# Side-chain changes in a nanobody designed against flavodoxin

The starting design was a nanobody (VHH) modelled against flavodoxin from Candidatus Egerieicola, where it sat across the end of a helix and the neighbouring loops and strands. All structures and binding effects here are model predictions, and experiments might show otherwise.

Target sequence: MAKIKMTVLYKGKAGNASEMAEAIGRSQQAKIDQIPPAYNMENQKLVVICVEGGKKADSDVMKFISNLNPNRVKNMAIVCIGTEYGCVDEMKASAEKLGVVVGNVKQVEVKGGLFKKGKLEDAQKTECVDWTAKIVDSLVG

Starting nanobody: QVQLVETGGGLVQPGGSLRLSCTASGFDSDDPFMTWYRQAPGKQRELVAVIDIEDGETNYTDSVRGRFTISRDNTKNMVYLQMNSLKPEDTAVYYCNVTGSKSWGQGTQVTVSS

The predicted pose of the binder on its target:
Amino acid sequence: MAKIKMTVLYKGKAGNASEMAEAIGRSQQAKIDQIPPAYNMENQKLVVICVEGGKKADSDVMKFISNLNPNRVKNMAIVCIGTEYGCVDEMKASAEKLGVVVGNVKQVEVKGGLFKKGKLEDAQKTECVDWTAKIVDSLVG
Amino acid sequence: QVQLVETGGGLVQPGGSLRLSCTASGFDSDDPFMTWYRQAPGKQRELVAVIDIEDGETNYTDSVRGRFTISRDNTKNMVYLQMNSLKPEDTAVYYCNVTGSKSWGQGTQVTVSS
């Protein structure tokens, strides 16, 4: 069981975002789910959202955020993976408009080539796992 | 229709205190959260503090935690923001709102300067 009530969510094809969510979720013994989640969330002290970056946020991610309130989720952390992070501003603004505190954002640089999609390194997963552990410790009480 | 009136802003020296007040009327009773936001020039409006007006539970953005206190007075239908240990970085127009509302009041200016 996690130290706090928390869920790790991801959006995207099986790949960088889902691998990051799995690393974080396993480390915290937290539930891992996709966006849209299979189960409704209530009373979450923290939700960690792992997304691939872009200039705009994914529409399913924005729809998920649009249904939040502080009873469902008190704090949000965002892990944004890639080379474009404009989507984070949109996500943060939307969550904060609904009273959810977005206290932590992590930008993880992953570059691809012309013919090769970039891939997370193990060190980057470890860094985000450690980063998440610090967030969790700050929320324990 | 939601009507929002913010008062209590002013000019104050660093380390000083101010108490902001908010009256809100016409909001949907299904939304029990009141929030203070602030917007500094050239910056995006950001969440400062939130209160559940039914049970009094609060949350804060990290930059104000320990210095600002959101509270309510149900008998007067008022929400407050007590701002202590003010810093120049707190300079902004402060707005209250029901979470999710698209209507805004005029806000109240807080200026922290020597």
């Amino acid at each position: 069981m996690a130290k706090i009530k928390m869920t790790v969510l991801y959006k995207g094809k099986a790949g960088n975002a889902s691998e990051m969510a799995e690393a974080i979720g396993r480390s915290q013994q937290a539930k891992i789910d996709q966006i849209p989640p299979a189960y409704n969330m209530e009373n979450q002290k923290l939700v960690v959202i792992c997304v691939e970056g872009g200039k705009k946020a994914d529409s399913d991610v924005m729809k998920f955020i649009s249904n939040l309130n502080p009873n469902r989720v008190k704090n949000m952390a965002i892990v944004c993976i890639g080379t474009e992070y404009g989507c984070v501003d949109e996500m943060k603004a939307s969550a904060e408009k609904l009273g959810v505190v977005v206290g932590n954002v992590k930008q993880v640089e992953v570059k691809g080539g012309l013919f090769k999609k970039g891939k997370l390194e193990d060190a980057q997963k470890t860094e985000c796992v450690d980063w998440t552990a610090k967030i969790v410790d700050s929320l324990v009480g | 229709q939601v009507q929002l009136v913010e008062t209590g802003g002013g000019l104050v020296q660093p380390g000083g205190s101010l108490r902001l007040s908010c009256t809100a009327s016409g909001f949907d009773s299904d939304d029990p959260f009141m929030t203070w936001y602030r917007q500094a020039p050239g910056k995006q409006r950001e969440l400062v503090a939130v209160i559940d007006i039914e049970d009094g539970e609060t949350n804060y953005t990290d930059s104000v935690r320990g210095r600002f206190t959101i509270s309510r007075d149900n008998t007067k239908n008022m929400v407050y923001l007590q701002m202590n240990s003010l810093k120049p970085e707190d300079t902004a127009v402060y707005y209250c709102n029901v979470t999710g509302s698209k209507s805004w009041g005029q806000g109240t200016q807080v200026t922290v300067s020597s």

Residues are numbered sequentially along each chain, not by an antibody scheme. In CDR1, Phe33 lay against the target loop of Asn69, Pro70 and Asn71. In CDR2, Glu57 formed a salt bridge with target Lys74, while Asn59 hydrogen-bonded to the target's Lys74 backbone and Asn75 and rested on its Val101.

The framework and CDR3 held the helix end. Binder Tyr37 hydrogen-bonded to the backbone of target Glu96 and Lys97, and binder Leu47 met target Glu96 and Gly99. In CDR3, Thr99 leaned on target Leu98, and Gly100 shared a backbone hydrogen bond with target Lys97.

## Trial 1: N59D/G100L

N59D/G100L scored far below the starting design, which remained the current lead. The variant could not be placed reliably on the target. Aspartate resembles asparagine in shape but is charged and cannot donate a side-chain hydrogen bond, which may have upset the bonds to target Lys74 and Asn75. Leucine also replaced a flexible glycine beside target Lys97.

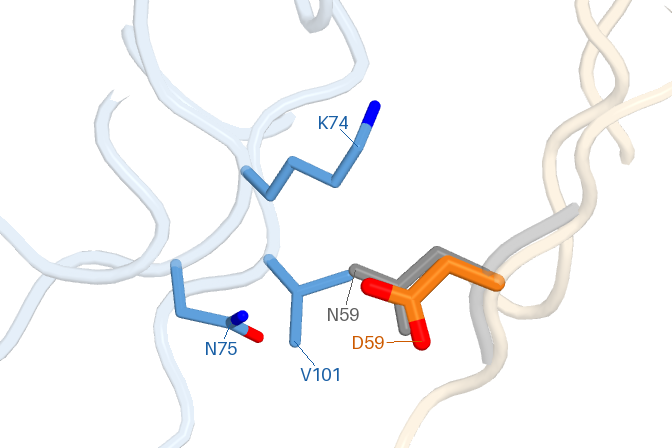
N59D laid onto the earlier pose near target Lys74, Asn75 and Val101, with the old side chain gray, the new one orange and target residues blue. Dashes in these pictures mark polar contacts in a single prediction; the discussion ignores those that don't recur across predictions.

## Trial 2: F33S/T99Y

F33S/T99Y was predicted to be strongly deleterious and yielded no dependable binding mode. Serine removed the aromatic ring that had covered target Asn69, Pro70 and Asn71, while tyrosine added bulk where threonine had met target Leu98. A gap at one site, crowding at the other, or both could account for the loss.

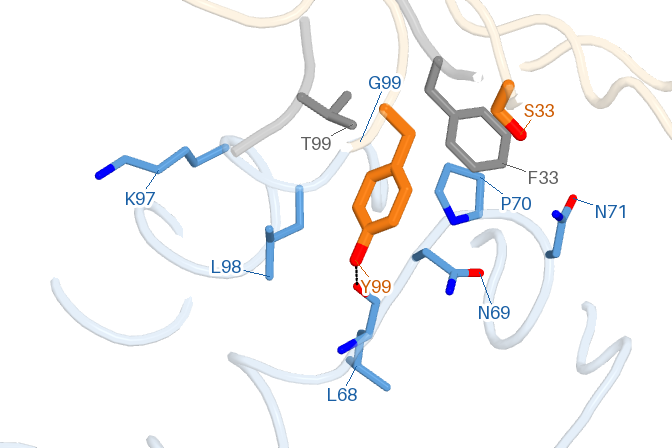
T99Y and F33S with target Leu68 to Asn71 and Lys97 to Gly99.

## Trial 3: N59R/T99Q

The N59R/T99Q variant was predicted to bind much worse than the start, and its position was uncertain. Both mutations lengthened side chains already in contact with the target. Arginine probably could not reproduce the short-range bonds to target Lys74 and Asn75, and glutamine lacked the compact, branched shape that had fitted against target Leu98.

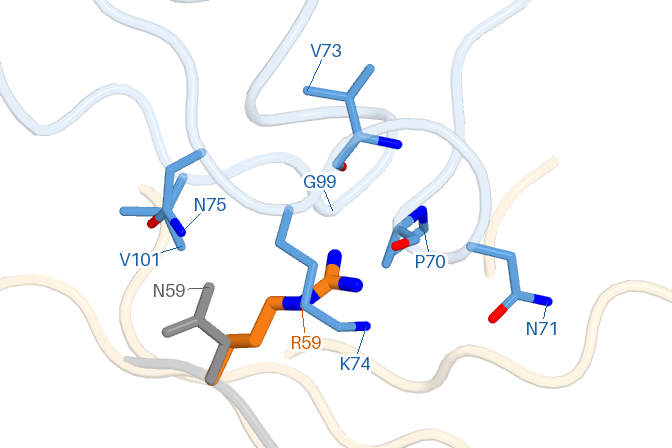
N59R superposed on the earlier pose, with target residues including Lys74, Asn75 and Val101.

## Trial 4: P32A/F33D/T99Y

P32A/F33D/T99Y scored far below the start, with no reliable pose. Binder Pro32 had made no steady target contact, although its rigidity may have helped shape CDR1. Aspartate put a small, charged group in place of the ring on target Pro70, and tyrosine again enlarged the side chain facing target Leu98.

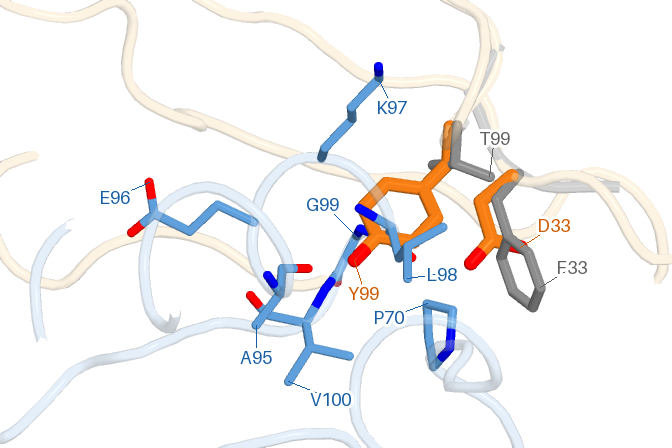
T99Y and F33D laid onto the earlier pose near target Pro70 and Ala95 to Val100.

## Trial 5: I53T/G100K

I53T/G100K was predicted to be beneficial and became the current lead. Binder position 53 had no steady contact before or after. Lys100 lost the glycine's backbone bond and only grazed target Lys97, but the backbones of binder Thr99 and Ser101 now bonded to that lysine, and binder Trp104 settled against it. This suggested a rearranged CDR3 more than a direct grip by the new side chain, although the two mutations were not tested separately.

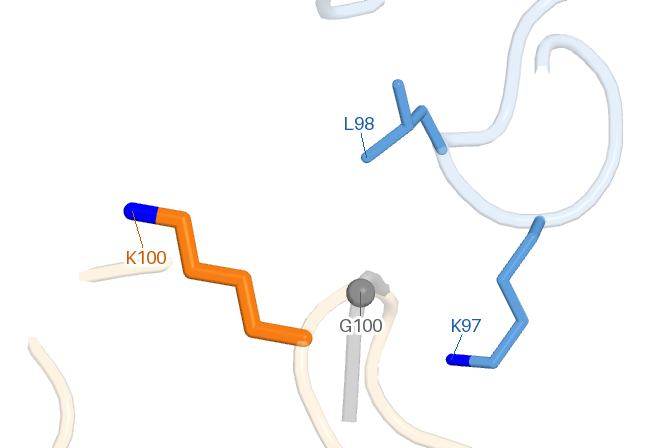
G100K beside target Lys97 and Leu98.

## Trial 6: F33A/D52N/N59H

Relative to the new lead, F33A/D52N/N59H was predicted to bind far worse, and no convincing complex emerged. Alanine stripped away most of the surface that had covered the target's Pro70 loop, and histidine substituted a ring for the amide near target Lys74 and Asn75. Binder Asp52 had only brushed target Asn71, and the effect of neutralising it could not be separated from the rest.

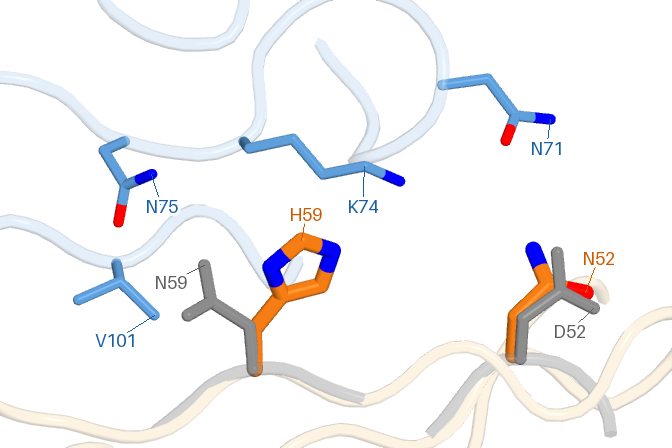
N59H and D52N on the earlier pose, with target Asn71, Lys74, Asn75 and Val101.

## Trial 7: V98I/T99D

V98I/T99D scored far below the current lead and left the pose unresolved. Binder Val98 had made only glancing contact with target Lys97, whereas binder Thr99 had bonded to it through the backbone and rested on target Leu98. A carboxylate next to that leucine would plausibly be costly to desolvate, and the larger isoleucine may have disturbed CDR3.

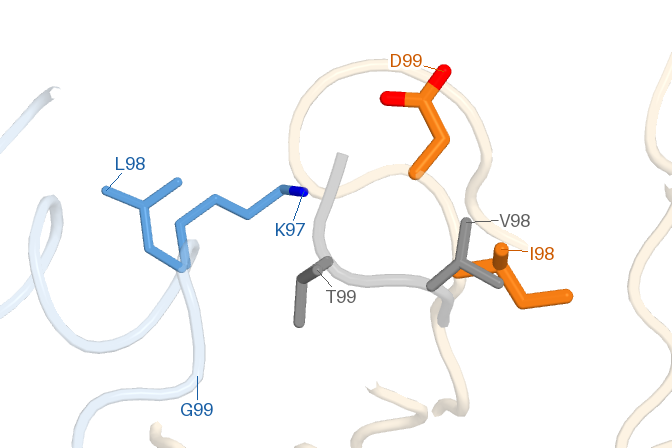
T99D and V98I overlaid on the earlier pose beside target Lys97, Leu98 and Gly99.

## Trial 8: V50I/N97G/V98T

The prediction for V50I/N97G/V98T was strongly deleterious, with no trustworthy placement. The original residues had only skimmed the target, Val50 at target Gly99 and the other two at target Lys97, so lost contacts explained little. A flexible glycine and a polar threonine may have loosened the base of CDR3.

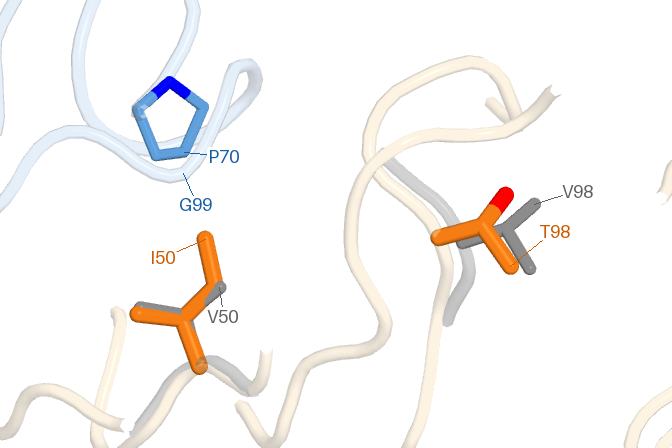
V50I and V98T laid onto the earlier pose, with target Pro70 and Gly99.

## Trial 9: D28T/T99V

D28T/T99V was predicted to be neutral and was not carried forward. Binder position 28 had no steady contact in either form. Valine, a nonpolar match for threonine's shape, kept the packing on target Leu98 but not the backbone bond to target Lys97. Binder Ser101 and Trp104 also let go of that lysine, while binder Leu47 and Lys100 gained packing on target Val101 and Leu98, respectively. Gains and losses appeared to balance.

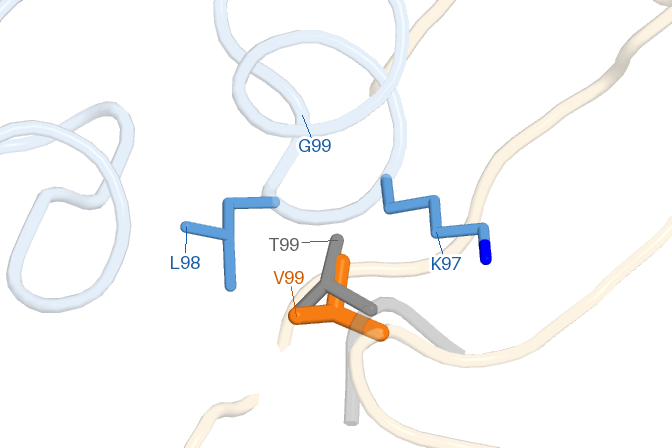
T99V with target Lys97, Leu98 and Gly99.

## Trial 10: F33L/V50Q/E57Q

F33L/V50Q/E57Q was predicted to bind much worse than the current lead and could not be positioned with confidence. Leucine stayed hydrophobic but offered target Pro70 no flat aromatic face. Gln50 brought a longer, polar group to the site near target Gly99, and Gln57 lacked the charge needed for the salt bridge with target Lys74.

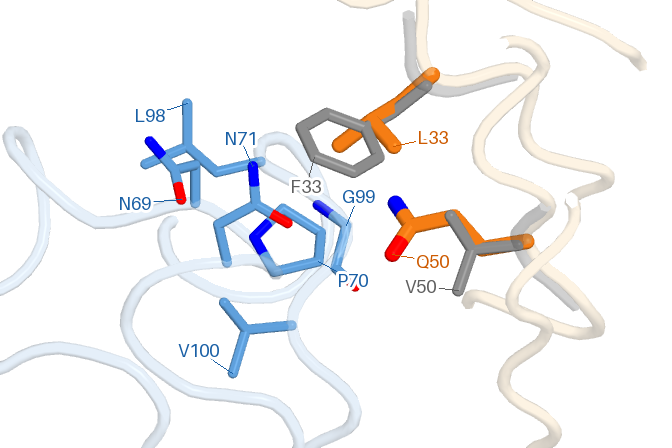
F33L and V50Q on the earlier pose, with target Asn69 to Asn71 and Leu98 to Val100.

## Trial 11: D52N/T99V

D52N/T99V scored above the current lead and replaced it. Where Asp52 had scarcely reached target Asn71, Asn52 formed a hydrogen bond, perhaps because an amide can donate as well as accept. Val99 again kept the packing on target Leu98 without the backbone bond to target Lys97. Binder Leu47 gained contact with target Val101, and binder Trp104 left target Lys97. Since T99V had been neutral alongside D28T, the new hydrogen bond was a plausible source of the gain, but D52N was never tested alone.

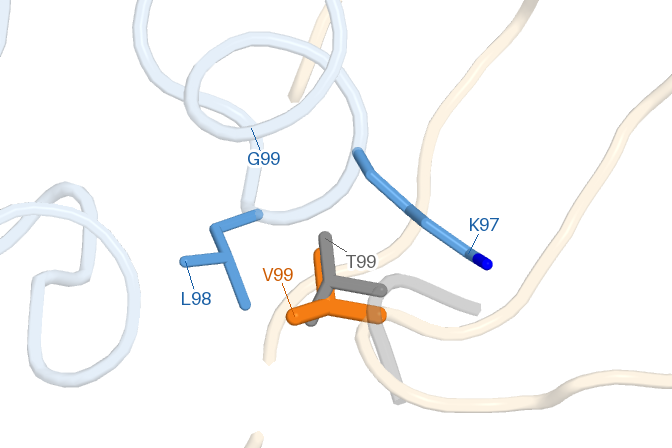
T99V alongside target Lys97, Leu98 and Gly99.

## Trial 12: V50F/N59W

V50F/N59W was predicted to be highly deleterious, and the binding geometry became uncertain. Binder Val50 had lightly touched target Pro70 and Gly99, so there may have been little room for a phenyl ring. Tryptophan added further bulk and removed the amide that had bonded to target Lys74 and Asn75.

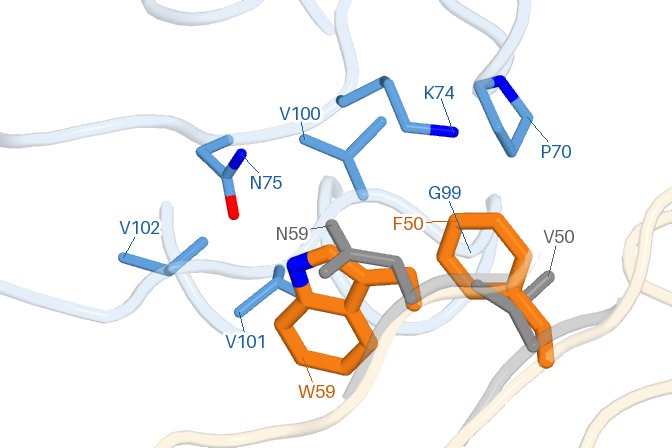
N59W and V50F superposed on the earlier pose near target Pro70, Lys74, Asn75 and Gly99 to Val102.

## Trial 13: T58I/N59H/K100S

With T58I/N59H/K100S, the design scored far below the current lead and had no well-defined pose. Binder Thr58 had lacked a steady contact, but Lys100 by now lay against target Leu98, which a short serine would struggle to reach. Histidine at binder position 59 may again have misaligned the bonds to target Lys74 and Asn75.

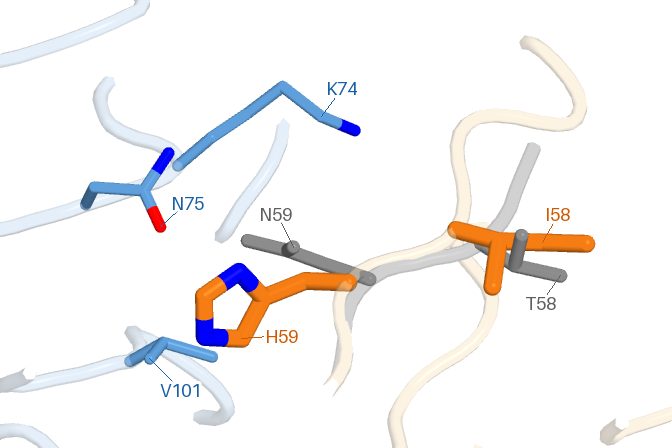
N59H and T58I laid onto the earlier pose beside target Lys74, Asn75 and Val101.

## Trial 14: D31R/P32Y/E57D

D31R/P32Y/E57D was predicted to bind better, and all three mutations passed into the current lead. Asp57 kept the salt bridge to target Lys74, which also gained a hydrogen bond from the binder's Thr58 backbone and packing from its Asn59. The shorter acid may have drawn CDR2 closer. Binder positions 31 and 32 made no steady contact before or after, though an indirect contribution could not be excluded.

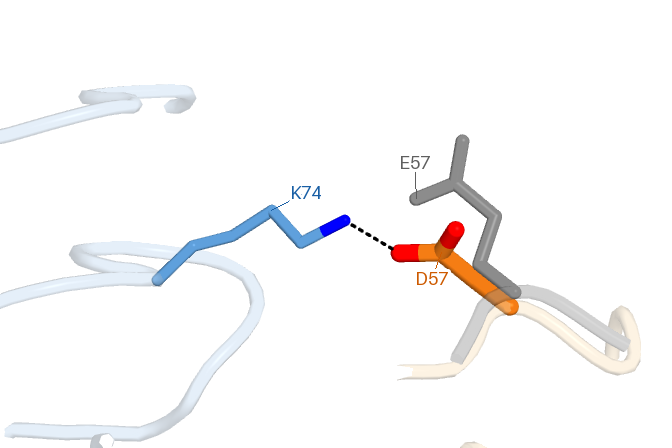
E57D with target Lys74.

## Trial 15: Y32T/S101N

Y32T/S101N scored about level with the current lead, which was retained. Binder Ser101 no longer held its earlier bond to target Lys97, and neither mutated position engaged the target steadily in either design. The aromatic ring at binder position 32 therefore seemed dispensable.

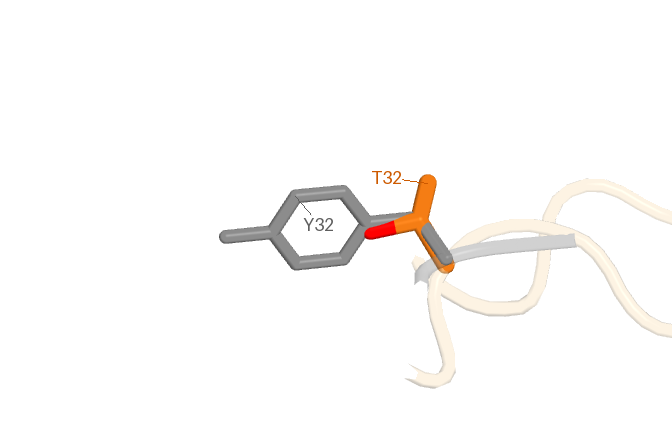
Y32T, with no target residue close enough to be drawn.

## Trial 16: F33W/N59Q/V99T

F33W/N59Q/V99T was predicted to be strongly deleterious and gave no credible pose. Threonine had already been tolerated against target Leu98, which pointed toward the other two mutations. Both kept their chemical class but grew, so tryptophan may have crowded the target's Pro70 loop, and glutamine may have overshot target Lys74 and Asn75.

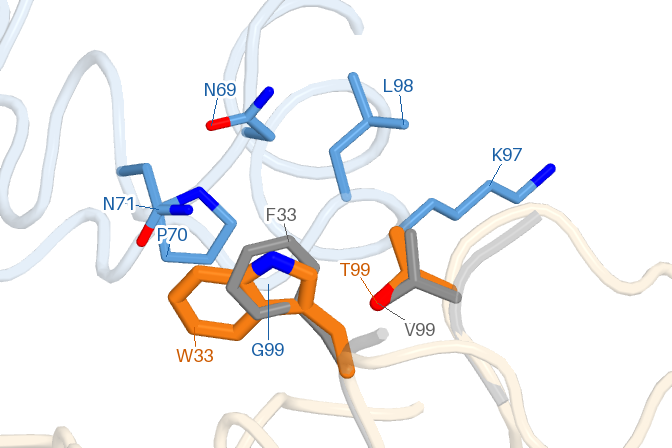
F33W and V99T on the earlier pose, with target Asn69 to Asn71 and Lys97 to Gly99.

## Trial 17: F33Y/E54I

F33Y/E54I scored far below the current lead and was not kept. Tyr33 still lay on target Asn69 and Pro70 and exchanged packing on Asn71 for a hydrogen bond. Elsewhere, binder Val50 lost its packing on target Gly99, as did binder Lys100 on target Leu98. Accommodating the hydroxyl may have shifted the nanobody. Binder position 54 had no steady contact either way, but its lost charge could also have mattered.

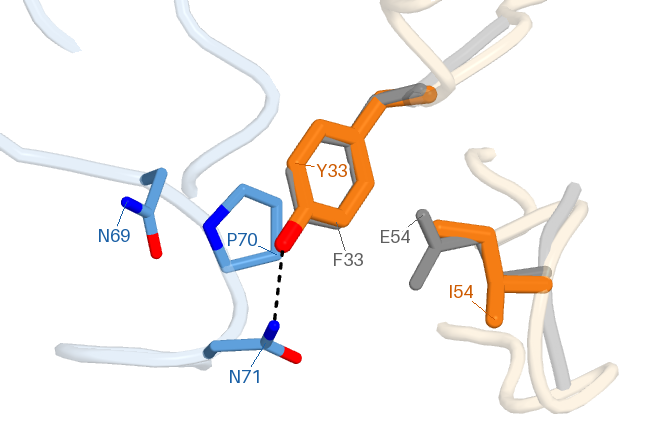
F33Y and E54I with target Asn69, Pro70 and Asn71.

## The final design: D31R/P32Y/D52N/I53T/E57D/T99V/G100K

The best design came from trial 14 and also carried the mutations of trials 5 and 11. It scored far above the start, with a confidently predicted interface.

Final nanobody: QVQLVETGGGLVQPGGSLRLSCTASGFDSDRYFMTWYRQAPGKQRELVAVINTEDGDTNYTDSVRGRFTISRDNTKNMVYLQMNSLKPEDTAVYYCNVVKSKSWGQGTQVTVSS

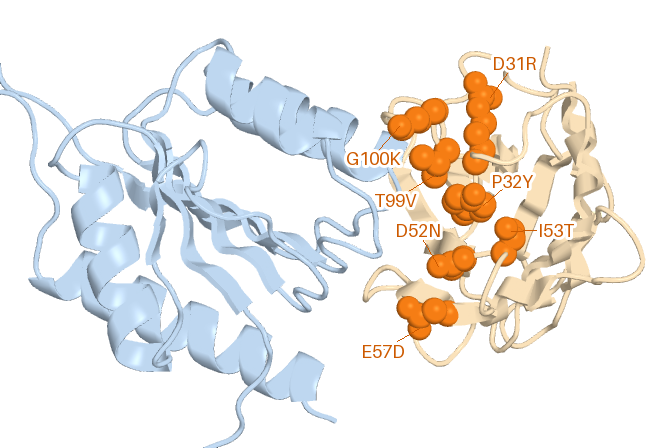
The whole final complex, with the target pale blue, the binder pale orange and side chains that differ from the start as orange spheres.

The predictions favored short polar side chains in CDR2: asparagine at 52 for target Asn71, an acid at 57 (aspartate in the best design) for target Lys74, and asparagine at 59 for the target's Lys74 backbone and Asn75. They also favored phenylalanine at binder position 33 over the target's Pro70 loop, valine at 50 against target Gly99, and a compact valine or threonine at 99 against target Leu98, supported by binder Lys100. Framework Tyr37 and Leu47 held target Glu96 in both the starting and final designs but were never varied.

The predictions disfavored every variant that replaced binder Phe33 or Asn59, enlarged Val50, or put a long, bulky or charged residue at 99. Because these mutations always came with others, their individual costs remained inferences. The pattern argued for preserving size and shape at these contacts, while a position off the interface, such as binder 32, appeared to allow more freedom.